# Mutating a minibinder against triosephosphate isomerase

Target, triosephosphate isomerase from Betaproteobacteria: MRPKLVVGNWKMNGSRAGNATLVAGLLAGLDGANASCAVCVPAPYLPQCEQLLAGTPVAWGAQDVSQHASGAYTGEVSAAMLADFSCRYVIVGHSERRAYHGESSELVAHKAKAALEAGLTPIVCVGETLDQREAGQTASVVGSQLAAVLELLDDAQVEKIVVAYEPVWAIGTGRNATPEMAQEVHAQLRMQLKERSVQAGASVAILYGGSMKPDNAKELMAQPDIDGGLVGGAALKAADFLAILHAA

Starting binder, 94 residues: GKSTFELFYEEFRKELEDEDLAKEFVEIVKEFLKENPGITSLKELLTKFLKDSQEKRKKYEDPDYLAILMKVAYIVFKDVFENGISIKEVLEDD

This is the structural model for those sequences.
């Protein structure tokens, strides 16, 4: 049985004092949770996370990484720099980066490989837009997005990723993903991993990256192929994030 | 063995790199426990300790000190409660 993993994606939020208060709240309520957890934070707060979380069960990570090891890439952060702050995770290919920054599936694959070579666990995000879902293209879109990453990685590396499914069409459109709709896509991604590597199919966590909240977390994580969440807004409040973590 | 408050001192000193501040933080923990000797679980202890610590904010000019207090309390008291040690026993072992 795969362990549950709940990852908080802070996105572009935070302050020195607010982060400390949030972390204090997480530590106060963490005991008794069966799921593993992590927070993925803006790069300026990685040193703060290392100080405040090292030695606790809460891991931390970044929200992006450069495909390049070093050099004339002003503003980018390398995987080695993330490793300097003992990051465990890094989000790659988040829907906001694909949409706002034009990140291709090829770029996402190279970011994932750079993360793995530095000992980080990439959280590989995939997901279709509303237009793609209405056109009946969900399976081909998410499948090709994951395939780009799997094709670049060797068998050992494939086993070390995390996948997050982001039903982009459900966020900001007024439409809701049901647990059954999410499970259908998660099952396809599971099969794709299994076809690439039986061990990857068995062990790789596939997180739900849509709108996971206290009131739906238990039902979502009860689905056979939903191994946890990549949580946005609910990750910014200790009580909500803990409720999701304890629902696992 | 070391008493629970000796463990607190060692963890606070490591995190703060300041012996006087570490002693001060141990006294904060002692006073909290004396006011709350009936706590029976880690979650109850940490929840109440966080609330008490937030109300006494003037000792936390560094924004990270509150989180460091909670981190060390988590680390030390997880072991205490897992071994079935009561808060009254912790206070008596000082």
């Amino acid at each position: 049985m795969r362990p549950k993993l709940v990852v908080g994606n802070w996105k572009m939020n935070g302050s020195r004092a607010g982060n400390a208060t949030l972390v204090a709240g997480l530590l106060a309520g963490l005991d008794g949770a069966n799921a593993s957890c992590a927070v993925c934070v803006p790069a300026p707060y990685l040193p703060q996370c290392e100080q405040l979380l090292a030695g606790t069960p809460v891991a931390w990570g970044a929200q992006d990484v450069s495909q390049h090891a070093s050099g004339a890439y002003t503003g980018e952060v390398s995987a080695a720099m993330l490793a300097d702050f003992s990051c465990r995770y890094v989000i790659v290919g988040h829907s906001e980066r694909r949409a706002y920054h034009g990140e291709s599936s090829e770029l996402v694959a190279h970011k994932a490989k750079a993360a793995l070579e530095a000992g980080l666990t990439p959280i590989v995000c995939v997901g279709e837009t509303l237009d793609q879902r209405e056109a009946g293209q969900t399976a081909s879109v998410v499948g090709s997005q994951l395939a780009a990453v799997l094709e670049l990685l060797d068998d050992a590396q494939v086993e070390k990723i995390v996948v997050a499914y982001e039903p982009v069409w459900a966020i900001g459109t007024g439409r809701n993903a049901t647990p059954e709709m999410a499970q259908e896509v998660h099952a396809q991604l599971r099969m794709q991993l299994k076809e690439r590597s039986v061990q990857a199919g068995a062990s790789v966590a596939i997180l739900y990256g849509g709108s996971m909240k206290p009131d739906n977390a238990k039902e979502l994580m009860a689905q056979p192929d939903i191994d946890g969440g990549l949580v946005g807004g609910a990750a910014l409040k200790a009580a909500d994030f803990l409720a999701i973590l304890h629902a696992a | 063995g070391k008493s629970t408050f000796e463990l607190f001192y060692e963890e606070f000193r490591k995190e703060l790199e300041d012996e006087d501040l570490a002693k001060e933080f141990v006294e904060i923990v002692k006073e909290f426990l004396k006011e709350n000797p009936g706590i029976t679980s880690l979650k109850e202890l940490l929840t109440k300790f966080l609330k008490d610590s937030q109300e006494k904010r003037k000792k936390y000019e560094d924004p990270d000190y509150l989180a460091i207090l909670m981190k060390v309390a988590y680390i030390v008291f997880k072991d205490v409660f897992e071994n079935g040690i009561s808060i009254k026993e912790v206070l008596e072992d000082d």

The site centres on a target helix carrying R16, A20, A24 and A28, whose alanines offer a shallow, nonpolar surface. Beside it lie target Q48, Q51 and L52, and loops holding L30, D31 and A54 to P57. The binder meets this surface with helices 3 and 4.

All structures and binding outcomes here are computed, and none has been measured. Each trial mutates the reference, the best design so far.

## Trial 1: L46F/Q54K/I68T/Y74K

Binder L46 rests on target A28, and Y74 on target L30 and P57; Q54 and I68 only graze the site. Predicted binding is far weaker, and the model cannot place the variant reliably. Lysine probably replaces the tyrosine ring poorly on a nonpolar patch, although any of the mutations could contribute.

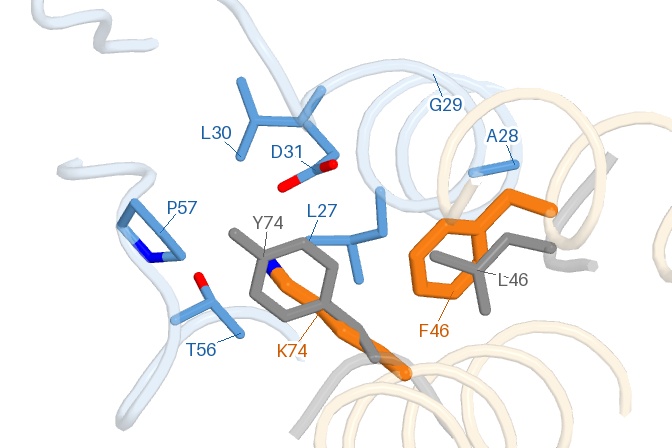
Y74K and L46F overlaid on the reference pose near target A28, L30 and P57, with old side chains gray, new ones orange and target residues blue. Each close-up shows one of several predicted models, with close polar atoms joined by dashes; some don't hold up in repeat predictions, and the text doesn't count them.

## Trial 2: K43E/D62N/L66M/I75F

Binder L66 lies against target A24, while K43, D62 and I75 make only glancing contacts. Predicted affinity decreases sharply. F75 gains target G55 and T56, but M66 leaves A24 and binder Y74 loses target L30. Those losses may outweigh the gain, and E43 brings a negative charge near target D31.

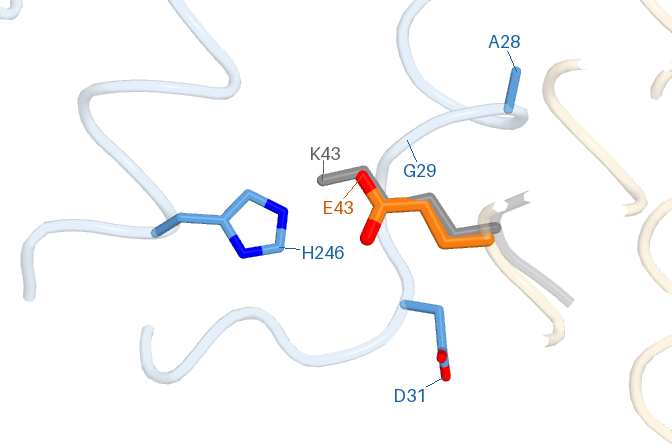
K43E beside target A28, G29, D31 and H246.

## Trial 3: K43R/T47Q/D64N/I87V

Binder D64 forms a salt bridge with target R16, hydrogen-bonds to Q48 and touches L52. Binder K43 and T47 skim target A28, and I87 lies off the interface. The variant is predicted to bind more tightly and becomes the reference.

N64 gives up the salt bridge but hydrogen-bonds to both target Q48 and Q51, as an amide can both donate and accept. R43 reaches target G29 and the D31 backbone, and Q47 settles against A28. Any of these could supply the gain.

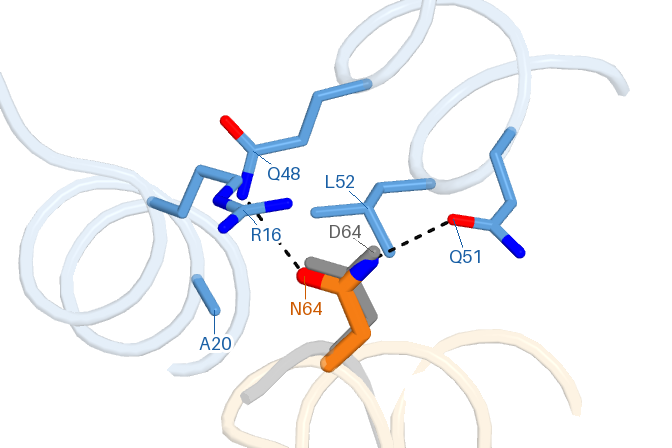
D64N among target R16, Q48, Q51 and L52.

## Trial 4: K71D/K78F

Binder K71 lies along target L52 and T56 and hydrogen-bonds to the backbone of Q51 and A54. Binder K78 pairs with target D31. The variant is far less likely to bind, by the model, and has no dependable pose. Aspartate is short and cannot donate to backbone carbonyls, while phenylalanine cannot form a salt bridge; either loss could matter.

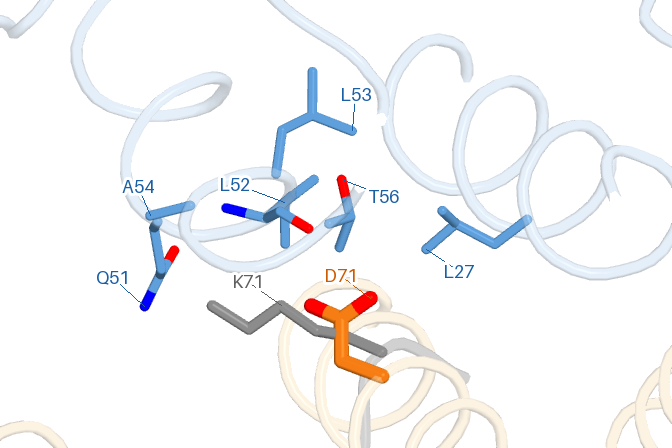
K71D overlaid on the reference pose near target Q51, L52, A54 and T56.

## Trial 5: L42F/R43Q/A67F/K71R

Binder L42 and R43 contact target D31, A67 sits against target A20 and L52, and K71 holds the target backbone. The combination is predicted to be very harmful, leaving the binder's placement uncertain. One plausible cause is that a phenyl ring cannot fit the space alanine occupies.

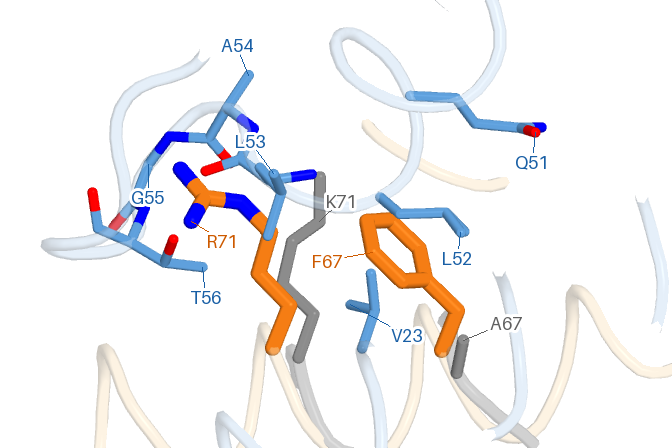
A67F and K71R overlaid on the reference pose near target V23, Q51 and L52.

## Trial 6: L46V/N64S/A67M

Binder L46 covers target A28, N64 links target Q48 and Q51, and A67 faces target A20 and L52. Predicted affinity decreases greatly, and no convincing complex emerges. Valine and serine may fall short of their partners, while methionine may crowd position 67.

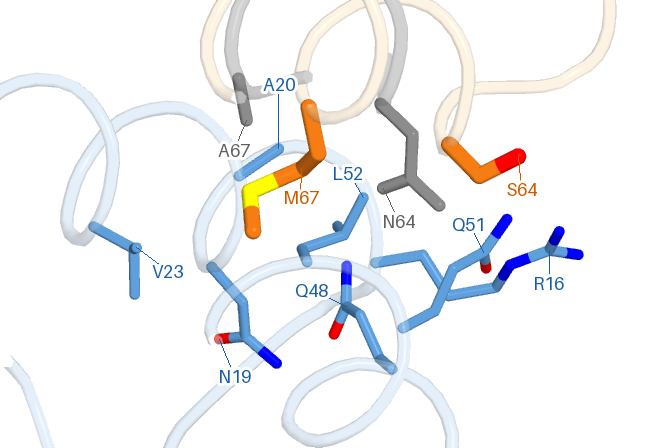
A67M and N64S near target A20, Q48, Q51 and L52.

## Trial 7: T4V/L46M/L50F

Binder L46 touches target A28, L50 spans target A24 and A28, and T4 is away from the site. Predicted binding is much stronger, making this the new reference.

F50 now covers target G25 as well, and M46 and binder M70 both reach target L27, although binder R43, Q47 and I68 each give up some packing. Glycine and alanine leave room for a flat ring to approach the helix, and flexible methionine can fit alongside. This likely explains the gain, though no mutation is tested alone.

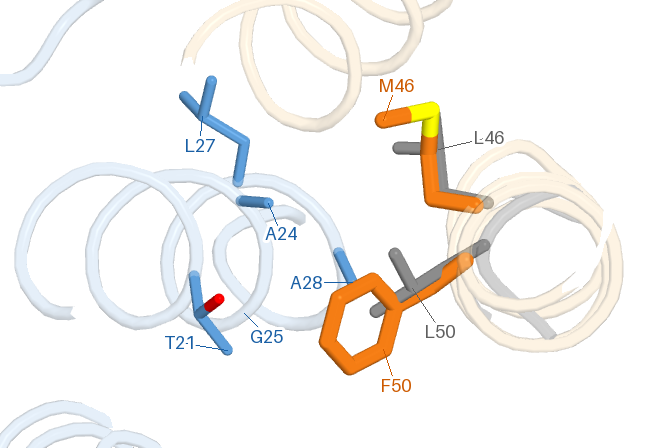
L50F and L46M against target A24, G25, L27 and A28.

## Trial 8: N64H/A67L/K71L

Binder N64, A67 and K71 all touch target L52, and N64 and K71 also make hydrogen bonds nearby. The variant is predicted to bind far more weakly, with no trustworthy pose. Leucine cannot reproduce the lysine's hydrogen bonds, and enlarging position 67 again accompanies a steep loss, suggesting a tight space.

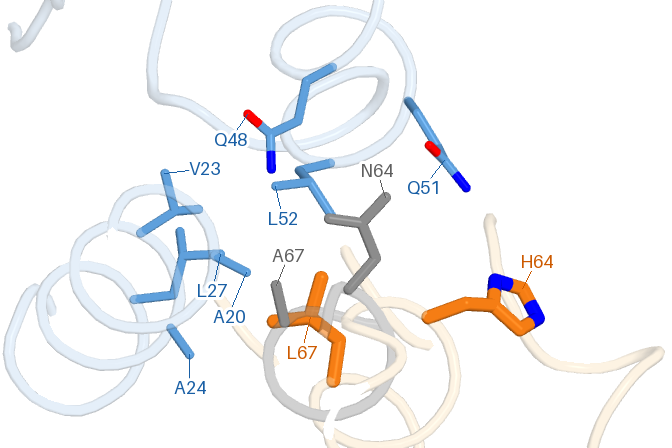
A67L and N64H near target A20, Q48, Q51 and L52.

## Trial 9: L42E/R43K/F50W/K78N

Binder L42 contacts target D31, which K78 now only brushes. Binder R43 leans on target H246, and F50 covers target A24, G25 and A28. Predicted binding weakens markedly, and the model finds no reliable arrangement. E42 may repel D31, or tryptophan may be too broad for the phenylalanine's place.

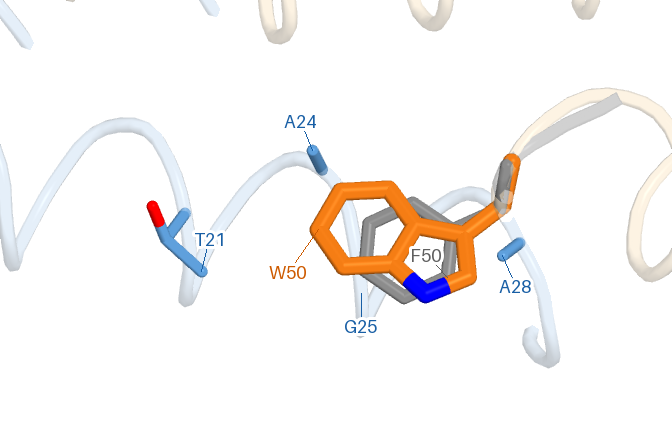
F50W overlaid on the reference pose near target T21, A24, G25 and A28.

## Trial 10: N64L/M70I/K71H/I75Y

Binder N64 and K71 both hydrogen-bond to target Q51, M70 spans target A24, L27 and A28, and I75 grazes target G55. A large decrease in affinity is predicted.

L64 loses both glutamine hydrogen bonds, and H71 keeps the bond to target A54 but not Q51. I70 no longer reaches target L27, and binder L66 slips off A24. The damage is probably shared between polar and nonpolar contacts.

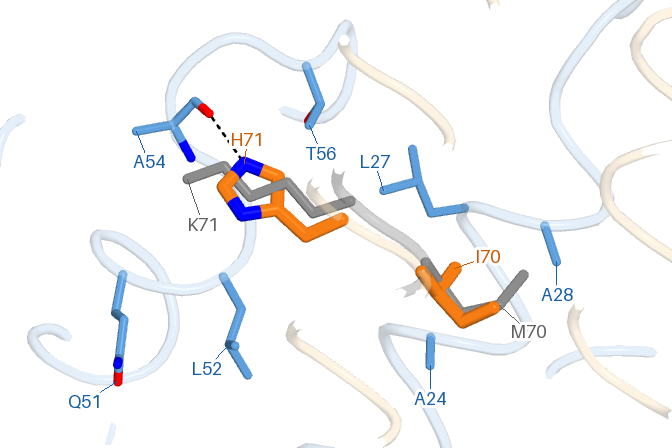
K71H and M70I near target A24, L27, Q51, L52 and A54.

## Trial 11: E11A/R57F

Neither binder E11 in helix 1 nor R57 in helix 3 touches the target consistently. Predicted affinity increases, and the variant becomes the reference. The new residues also stay off the target, and binder M70 loses target L27, so contacts do not explain the gain. An effect on the binder's own fold is possible.

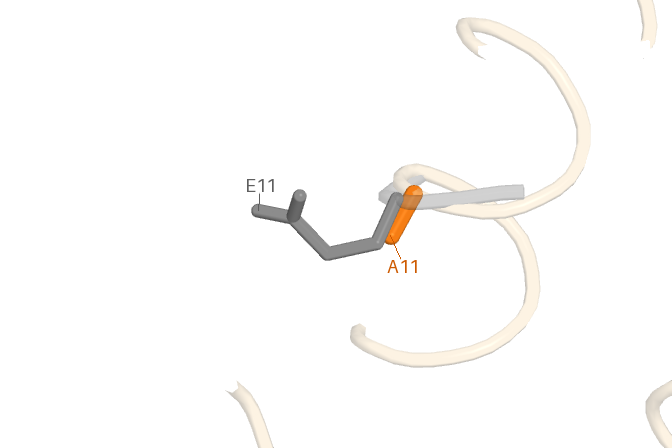
E11A, with no target residue close enough to draw.

## Trial 12: L66A/Y74H/I75A

Binder L66 meets target A24, Y74 covers target L30 and P57, and I75 lightly touches target G55. By the model, binding becomes much less likely. A66 hardly reaches A24, H74 retains only P57, and A75 leaves the target. Smaller side chains appear to bury too little nonpolar surface.

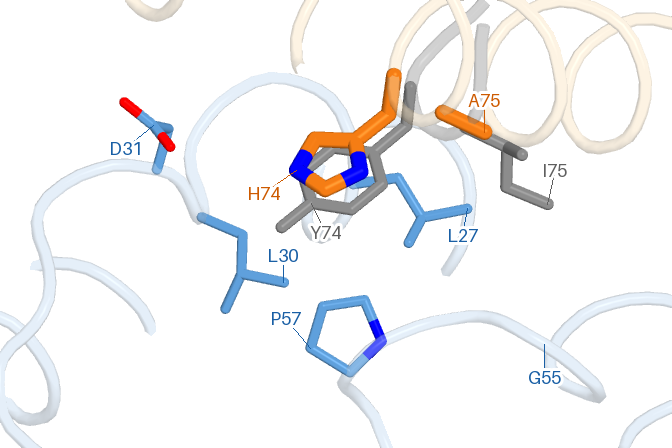
Y74H and I75A near target L30, G55 and P57.

## Trial 13: L42H/K71R

Binder L42 lies against target D31, and K71 hydrogen-bonds to the backbone of target Q51 and A54. The pair is predicted to be harmless but no improvement, so the reference stays.

R71 preserves both backbone bonds, as suits another long, positive donor. H42, binder Y74 and the backbone of binder R43 gain hydrogen bonds to target D31, while R43 loses target H246, perhaps an even trade. This tolerance makes K71R an unlikely sole cause of the loss in trial 5.

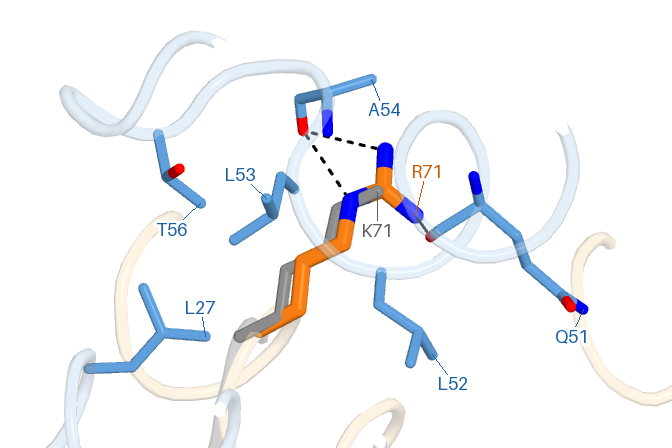
K71R beside target Q51, L52, L53 and A54.

## Trial 14: P63R/L66I/Y74F

Binder P63 touches target R16 and A17, L66 touches target A24, and Y74 covers target L30 and P57. Predicted affinity is essentially unchanged, and the reference is retained. R63 keeps only A17, but I66 and F74 preserve their predecessors' contacts. The ring at 74 therefore seems to matter more than its hydroxyl.

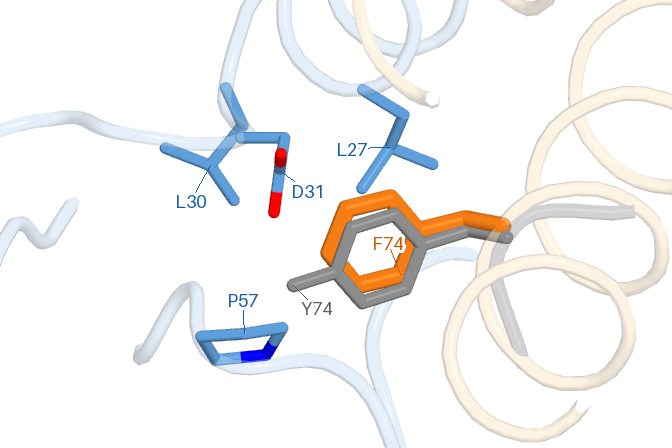
Y74F near target L27, L30, D31 and P57.

## Trial 15: E15N/R43H/M70Y/Y74P

Binder E15 skims target Q51, R43 hydrogen-bonds to target H246, M70 covers target A24 and A28, and Y74 rests on target L30 and P57. These mutations are predicted to be strongly harmful together.

H43 loses H246, and P74 makes no lasting contact; proline may also distort helix 4. Y70 keeps its partners, but binder F50, P63 and A67 each lose part of their hold on the target helix, suggesting a shifted fit.

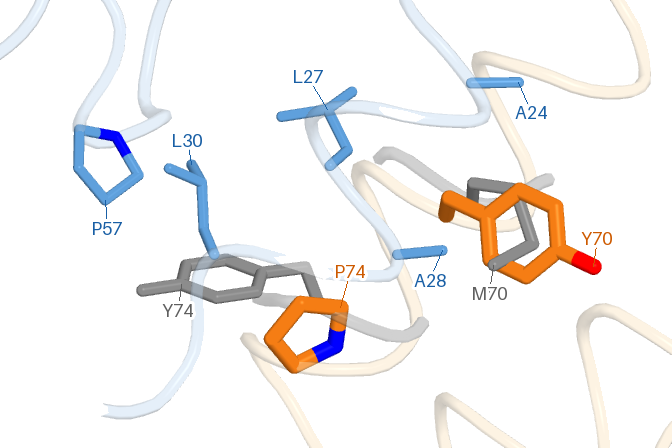
M70Y and Y74P near target A24, A28, L30 and P57.

## The final design

The best design comes from trial 11 and carries T4V/E11A/K43R/L46M/T47Q/L50F/R57F/D64N/I87V. Its interface is modelled with confidence, and it is predicted to bind far more tightly than the starting binder.

Final sequence: GKSVFELFYEAFRKELEDEDLAKEFVEIVKEFLKENPGITSLRELMQKFFKDSQEKFKKYEDPNYLAILMKVAYIVFKDVFENGISVKEVLEDD

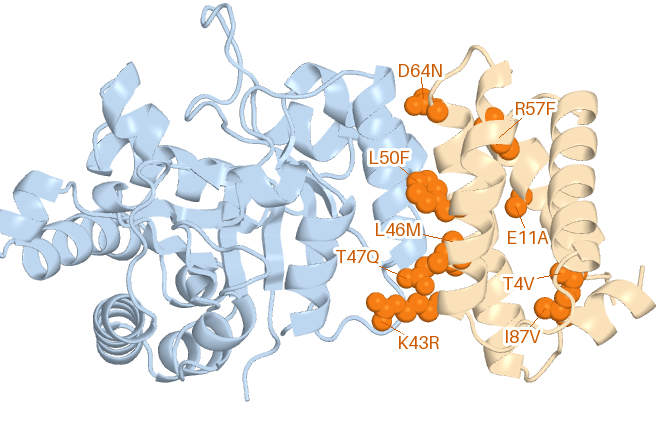
The final complex, with the target pale blue, the binder pale orange and side chains that differ from the start as orange spheres.

## What this target wants

The predictions favor close nonpolar cover of target A24, G25 and A28, supplied by binder M46, F50, M70 and leucine or isoleucine at 66. They favor a small alanine at binder 67, against target A20 and L52, and tyrosine or phenylalanine at 74, over target L30 and P57.

Around this core, the model prefers well-placed hydrogen bonds: asparagine at binder 64 for target Q48 and Q51, lysine or arginine at 71 for the Q51 and A54 backbone, and arginine at 43 for H246. Binder 42 appears to accept leucine or histidine beside target D31, and 63 proline or arginine beside target A17.

The predictions argue against bulk at binder 67, short or nonpolar residues at 71, loss of the six-membered ring at 74, and acidic side chains near target D31. Because every trial combines mutations, these preferences are inferences from patterns across variants.